Scientist: Our target is a Streptomyces protein of the DUF4097 beta strand repeat family, possibly just one domain of it.

Its sequence is: MPTIRLIEAFVTLPAGSSLAVVTTSADTTVYGDLARLSVHSVSGDVTAQTVRVLETDTTSGDIAAETVTGELAARSVSGDVQVFSYQGDTANATTVSGDISLSATAQATGFITANSVSGDVHVTGAGHLTPRVHSVSGYALAH

The starting nanobody is: EVQLVESGGGVVQPGGSLRLSCVASRISVSKNSMAWYRQTPGNQRDWLATILKSGKLMYADSVKGRFTVSRDNAKNTVYLQMNSLRPEDTALYYCRDNKYDYWGQGTLVTVSS

Structure prediction before any mutation:
């Protein structure tokens, strides 16, 4: 049975580019600013610094972004979804058992929806909005 | 209630180094993303560095290569190692817990000859 080694690829793009990535287990790490990042992975983690539109779908990979400026659409089964500075106009995050943490800034507008089955859901900084947060058996808090 | 206590700030000459500590209570630093920020008078807090629960690291361009974030799970502590300090690094430095969005009270770093 062949042994598969981890492979690293380094890609340099102009600021404000869009990138789509499909992996099974490889992590995706993005530094700098992208207009759009779309990642579909099974177990690969997704880490982004600044992105306007973040669209991700993982099974067990964690999703983390320092800043989202426009739109968040993130789904995972058991991976966590974290956005540390959300200032966009549409956020949808869904997990089964992964936790969701989203910290909105005063610039955030529109709708924030975050749902889990058994993960914890925390949306902070959204007092000027009406976030919709829910977890069937976990904690769900918005403030 | 989550508490974050920063320490290690002080006065240092340009080119010097400091290590800041952030001791957390009521959360596990290994299970939460933790970050460092700084603030100068009259400005918003600037993000510097994040250590994700996975152990992955992110840095702002202004400190990449000079600052290193790390953690010690046994002490429930996050560190910021600051090397090659410059006068513009003078600021109040904060530790942040991203899950609950708690902040410490800050520790002052002054870089002056």
């Amino acid at each position: 049975m062949p042994t598969i080694r981890l492979i690293e690829a380094f890609v340099t793009l102009p600021a404000g580019s869009s990138l789509a990535v499909v992996t099974t287990s490889a992590d995706t790490t993005v530094y700098g600013d992208l207009a759009r990042l779309s990642v579909h992975s099974v177990s690969g983690d997704v880490t982004a610094q600044t992105v306007r539109v973040l669209e991700t779908d993982t099974t067990s990979g964690d999703i983390a972004a320092e800043t989202v400026t426009g739109e968040l659409a993130a789904r995972s089964v058991s991976g966590d979804v974290q956005v540390f500075s959300y200032q966009g106009d549409t956020a949808n995050a869904t997990t089964v058992s992964g936790d969701i943490s989203l910290s909105a800034t005063a610039q955030a507008t529109g709708f924030i929806t975050a749902n889990s089955v058994s993960g914890d859901v925390h949306v902070t900084g959204a007092g000027h909005l009406t976030p919709r947060v829910h977890s069937v058996s976990g904690y769900a808090l918005a403030h | 209630e989550v508490q974050l206590v920063e320490s290690g700030g002080g006065v240092v000459q340009p080119g010097g180094s400091l290590r800041l500590s952030c001791v957390a209570s009521r959360i596990s630093v290994s299970k939460n993303s933790m970050a460092w920020y700084r603030q100068t008078p009259g400005n918003q807090r600037d993000w510097l560095a994040t250590i994700l629960k996975s152990g992955k690291l992110m840095y702002a361009d202004s400190v990449k290569g000079r600052f290193t974030v790390s953690r010690d799970n046994a002490k429930n502590t996050v560190y910021l190692q600051m090397n090659s300090l410059r006068p513009e690094d003078t600021a109040l430095y904060y530790c942040r817990d991203n899950k609950y969005d708690y902040w410490g009270q800050g520790t002052l770093v002054t870089v002056s000859s």

What is the site like?

Colleague: It spans several strands and adjoining loops, with the target's aromatic F84 among polar and acidic residues such as Q82, E66 and D45. Numbering runs sequentially along each chain, without an antibody scheme. All structures and binding changes here are computed predictions, not observations.

Scientist: What does S54K in the nanobody's CDR2 do?

Colleague: The mutant is predicted to bind better. Serine has no lasting contact, whereas lysine forms salt bridges with the target's D45 and D62. Its length and positive charge probably suit this acidic patch. S54K joins the parent sequence, the running best on which each mutant is built.

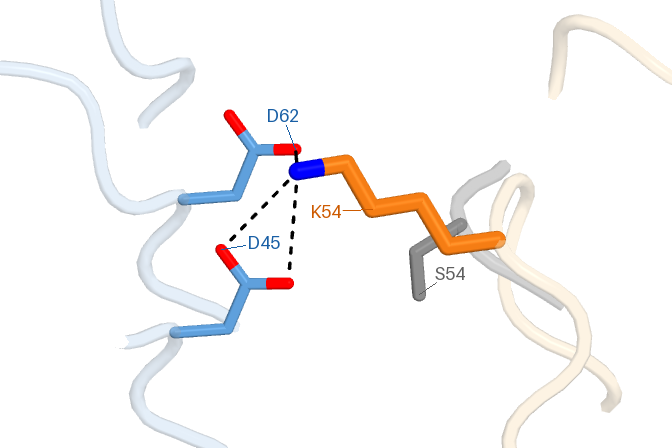
S54K is shown with the old side chain in gray, the new one in orange, and target D45 and D62 in blue. In every panel, a dashed line is a polar contact in that particular model; a bond that most other predictions lack is treated as absent in the text.

Scientist: What about K54S with L57Q, also in CDR2?

Colleague: That ranks far worse, with no reliable placement on the target. It removes the salt-bridging lysine and a leucine that grazes target Y31. Reversing S54K alone would only restore the starting design, so L57Q probably adds to the damage.

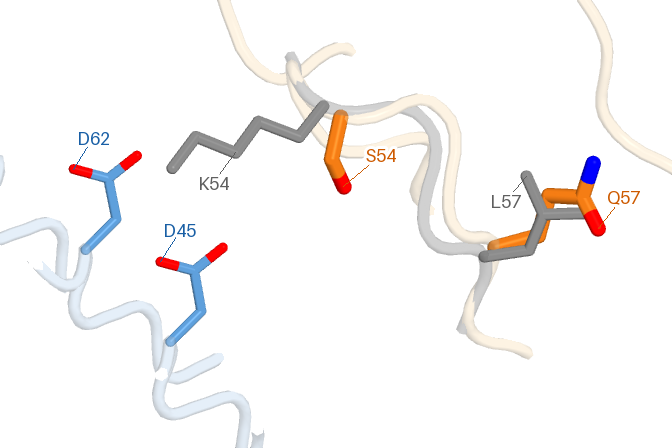
The K54S, L57Q mutant is laid onto the parent's pose beside target D45 and D62.

Scientist: And K54V with Y100T in CDR3?

Colleague: This is expected to be a much weaker binder, and its position is uncertain. Valine cannot pair with target D45 and D62, and threonine lacks the ring that rests against target H122. Either loss could matter.

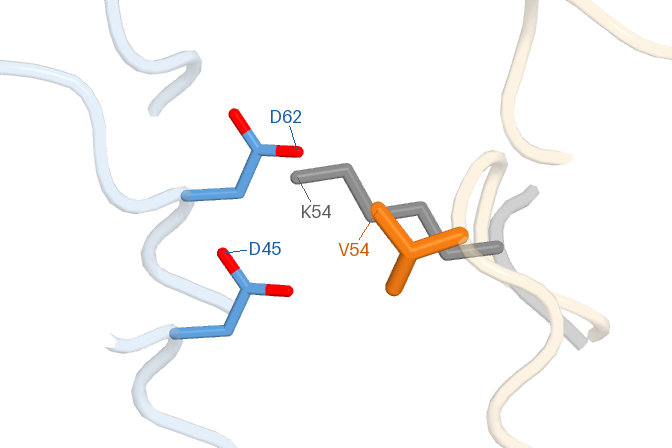
K54V is shown near target D45 and D62.

Scientist: How do K56L and Y59P in CDR2 fare?

Colleague: The predicted effect is strongly negative, leaving no trustworthy pose. In the parent sequence, K56 hydrogen-bonds to target T29 and lies against T47, while the backbone of binder Y59 bonds to target Q49. Leucine's side chain cannot hydrogen-bond, and proline may distort the backbone, but their effects cannot be separated.

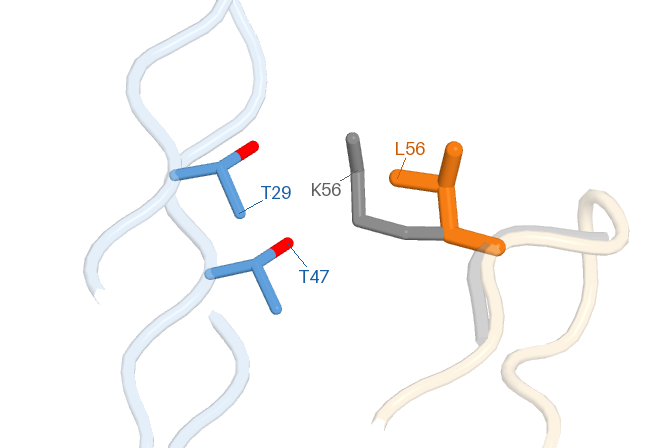
K56L is overlaid on the parent's pose with target T29 and T47.

Scientist: What happens with S33L in CDR1?

Colleague: It is predicted to bind much worse. Serine hydrogen-bonds to target Q82 and touches F84. Leucine touches both but loses that bond, and binder T50 loses its bond to target E66. New packing elsewhere, including binder A35 against target F84, apparently does not compensate.

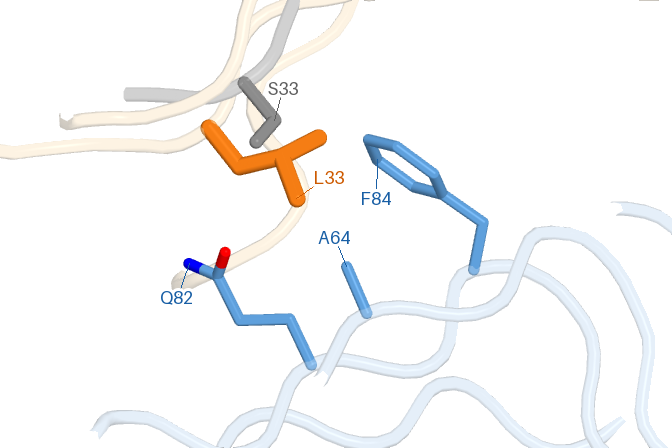
S33L appears with target A64, Q82 and F84.

Scientist: Suppose K54S comes with M58F in CDR2?

Colleague: The mutant ranks far worse and cannot be placed with confidence. The lysine's salt bridges go, and a rigid ring replaces the flexible methionine against target T47. Since the starting design has a defined pose with S54, the ring may be an additional burden.

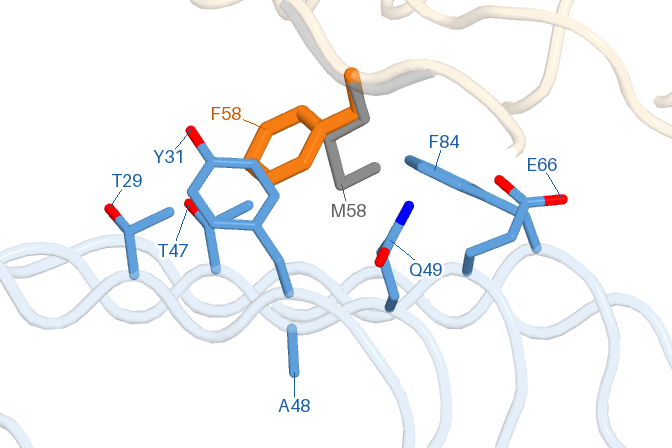
M58F is laid onto the parent's pose among target residues including T47, Q49, E66 and F84.

Scientist: What about K54R with D101Q in CDR3?

Colleague: The predicted effect is negative. Arginine pairs with target D27 and D45 rather than D45 and D62. Glutamine gives up aspartate's hydrogen bond to target T124 and meets H122 instead. The nanobody shifts, breaking the bond from its framework Y37 to target E66. Keeping the charge at 54 is therefore not enough in this pair.

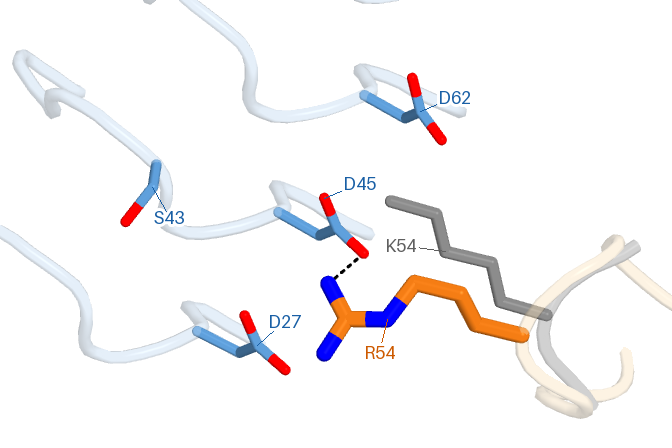
K54R is shown with target D27, S43, D45 and D62.

Scientist: And S33N with Y100W?

Colleague: It is expected to be a far weaker binder. Asparagine keeps the hydrogen bond to target Q82 but loses serine's contact with F84, while tryptophan, like tyrosine, sits against target H122. These modest differences hardly explain the drop. Taken with S33L, it may mean that position 33 needs a small side chain, though tryptophan could also be responsible.

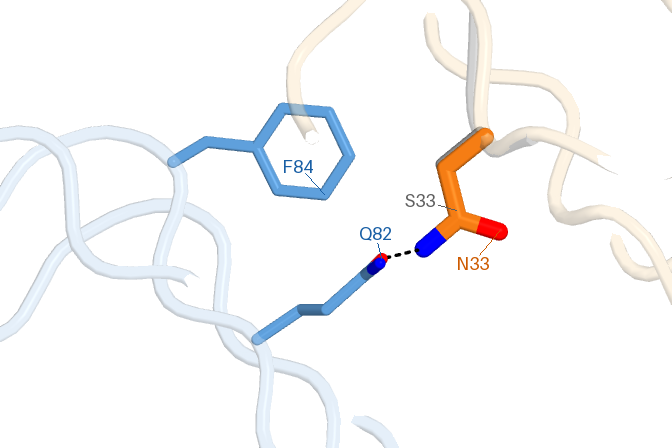
S33N appears beside target Q82 and F84.

Scientist: How about L52I and M58F together in CDR2?

Colleague: That pair is predicted to bind much worse. L52 nestles against target T47, A64 and F84, whereas isoleucine only brushes the surface. Phenylalanine extends the contacts of position 58 from target T47 to A64, E66 and F84, but the pose moves and binder Y37 loses its bond to E66. Both mutations stay hydrophobic, which suggests that shape matters here.

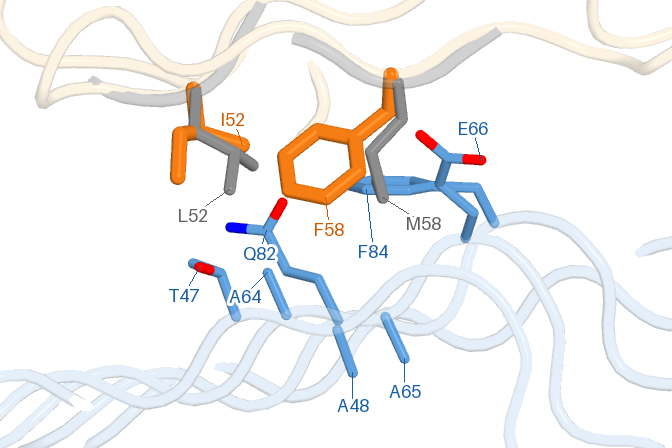
M58F and L52I are shown near target T47, A64, E66 and F84, with the old binder laid onto the new pose.

Scientist: What do Y59T and D101E do?

Colleague: The mutant ranks worse. The backbone bond from binder position 59 to target Q49 disappears, as does the bond from position 101 to target T124. Neither new residue keeps a stable contact, so either could account for the decline.

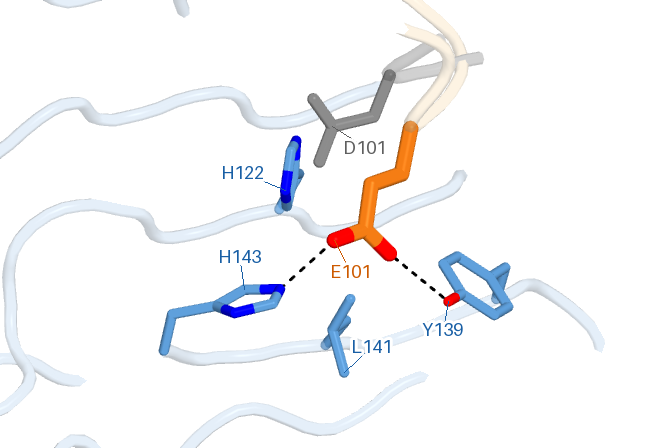
D101E is shown with target H122, Y139, L141 and H143, with the old binder superimposed on the new pose.

Scientist: And K56Y alone?

Colleague: Its predicted effect is strongly negative, and no dependable pose emerges. Lysine's contacts with target T29 and T47 lie near the acidic D27 and D45. A bulky, neutral ring probably suits that area less than a flexible, positive side chain, which also fits the result for the mutant containing K56L.

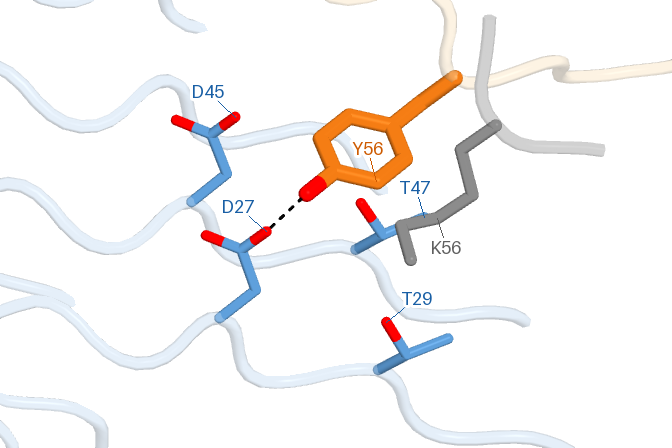
K56Y appears with target D27, T29, D45 and T47.

Scientist: What about N98I with K99T in CDR3?

Colleague: This mutant is expected to be a much stronger binder. Isoleucine lies against target F84 as asparagine does, but offers a more hydrophobic surface. Threonine trades lysine's salt bridge to target D99 and backbone bond to S101 for contact with H122. Binder K53 now pairs with target D99, and binder W47 and T50 gather against F84, although hydrogen bonds to target E66 are lost. Better packing may outweigh those losses, but neither mutation can take sole credit. Both join S54K in the parent sequence.

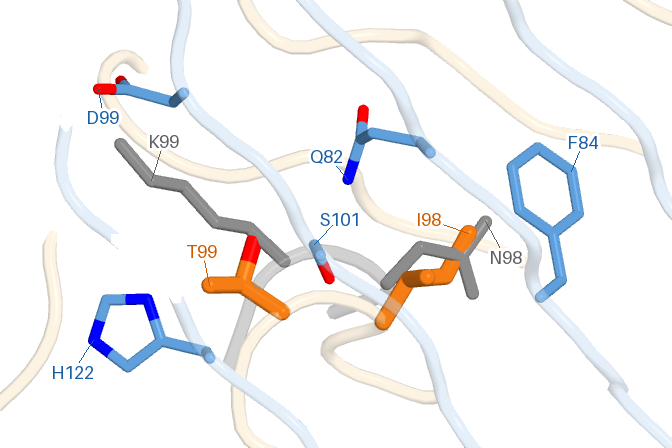
N98I and K99T are shown with target Q82, F84, D99, S101 and H122.

Scientist: On that background, what does D101E do alone?

Colleague: It ranks about the same. Aspartate rests against target T124, while the longer glutamate only skims S103 and T124. New hydrogen bonds from binder residues 98 and 99 to target S103 and Q82 may offset the looser contact. The parent sequence keeps D101.

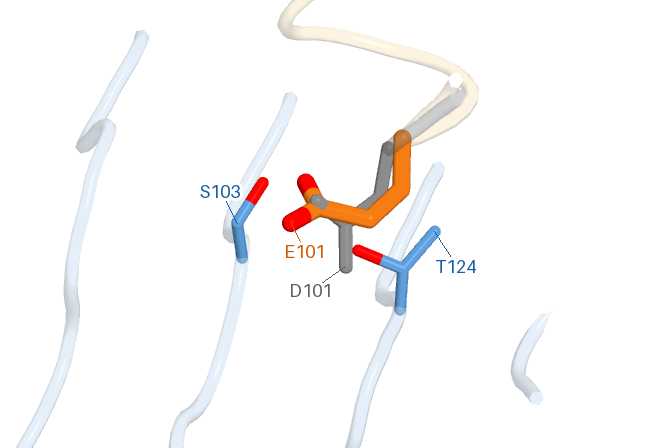
D101E appears beside target S103 and T124.

Scientist: And T50S in CDR2 with I98G?

Colleague: The predicted effect is positive. Serine preserves threonine's contact with target F84. Glycine gives up isoleucine's contact with that ring, but its backbone hydrogen-bonds to target Q82. Binder S33 and A35 settle against F84 as W47 and M58 leave it, and binder Y37 regains its bond to target E66. The smaller residues may allow a closer fit, though their separate roles are unknown. Both enter the parent sequence.

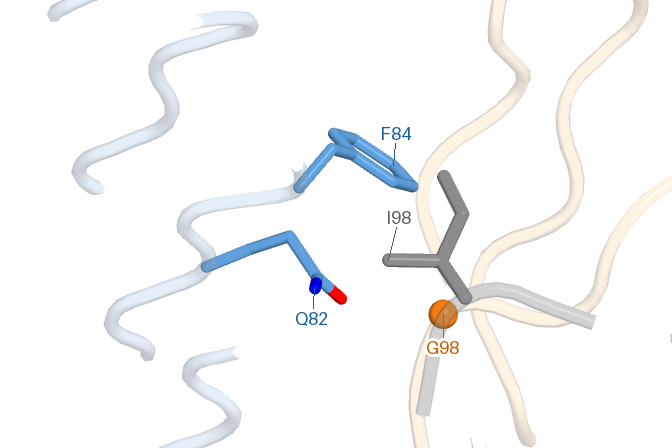
I98G is shown with target Q82 and F84.

Scientist: What does S50D do?

Colleague: It is predicted to bind far worse. Aspartate still touches target F84, but brings a negative charge close to E66. Repulsion is the likely cause: the pose shifts, and binder M58 loses contact with target A64 and A65. S50 stays.

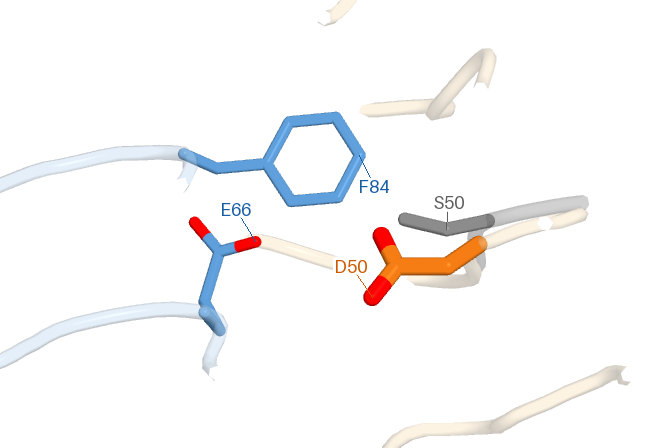
S50D appears with target E66 and F84.

Scientist: Which design comes out best overall?

Colleague: The one carrying T50S, S54K, N98G and K99T. It ranks far better than the start and has a confidently predicted interface.

Its sequence is: EVQLVESGGGVVQPGGSLRLSCVASRISVSKNSMAWYRQTPGNQRDWLASILKKGKLMYADSVKGRFTVSRDNAKNTVYLQMNSLRPEDTALYYCRDGTYDYWGQGTLVTVSS

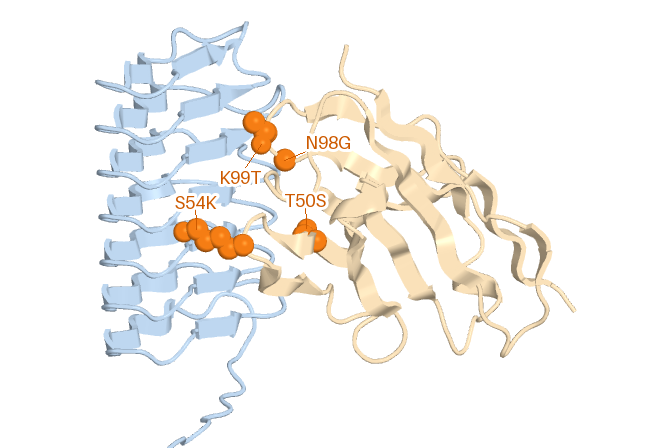
The whole final complex shows the target in pale blue, the binder in pale orange and the side chains changed from the start as orange spheres.

Scientist: So what does this target want from a binder?

Colleague: The predictions favor positive CDR2 side chains facing its acidic residues: binder K53 with target D99, K54 with D62 and D80, and K56 with D27 and D45.

Around target F84, they favor the binder's small S33, A35 and S50 alongside L52, with flexible M58 covering target T47, A64 and A65. Hydrogen bonds frame that patch, from binder S33 and the G98 backbone to target Q82, from Y37 to E66, and from R96 to the F84 backbone. In CDR3, T99 and Y100 meet target H122, while position 101, near target T124, tolerates aspartate or glutamate.

They argue against removing the lysines at binder positions 54 and 56, enlarging residue 33, or placing an acid at 50 beside target E66. Phenylalanine at 58 also looks unfavorable, though it appears only alongside other mutations.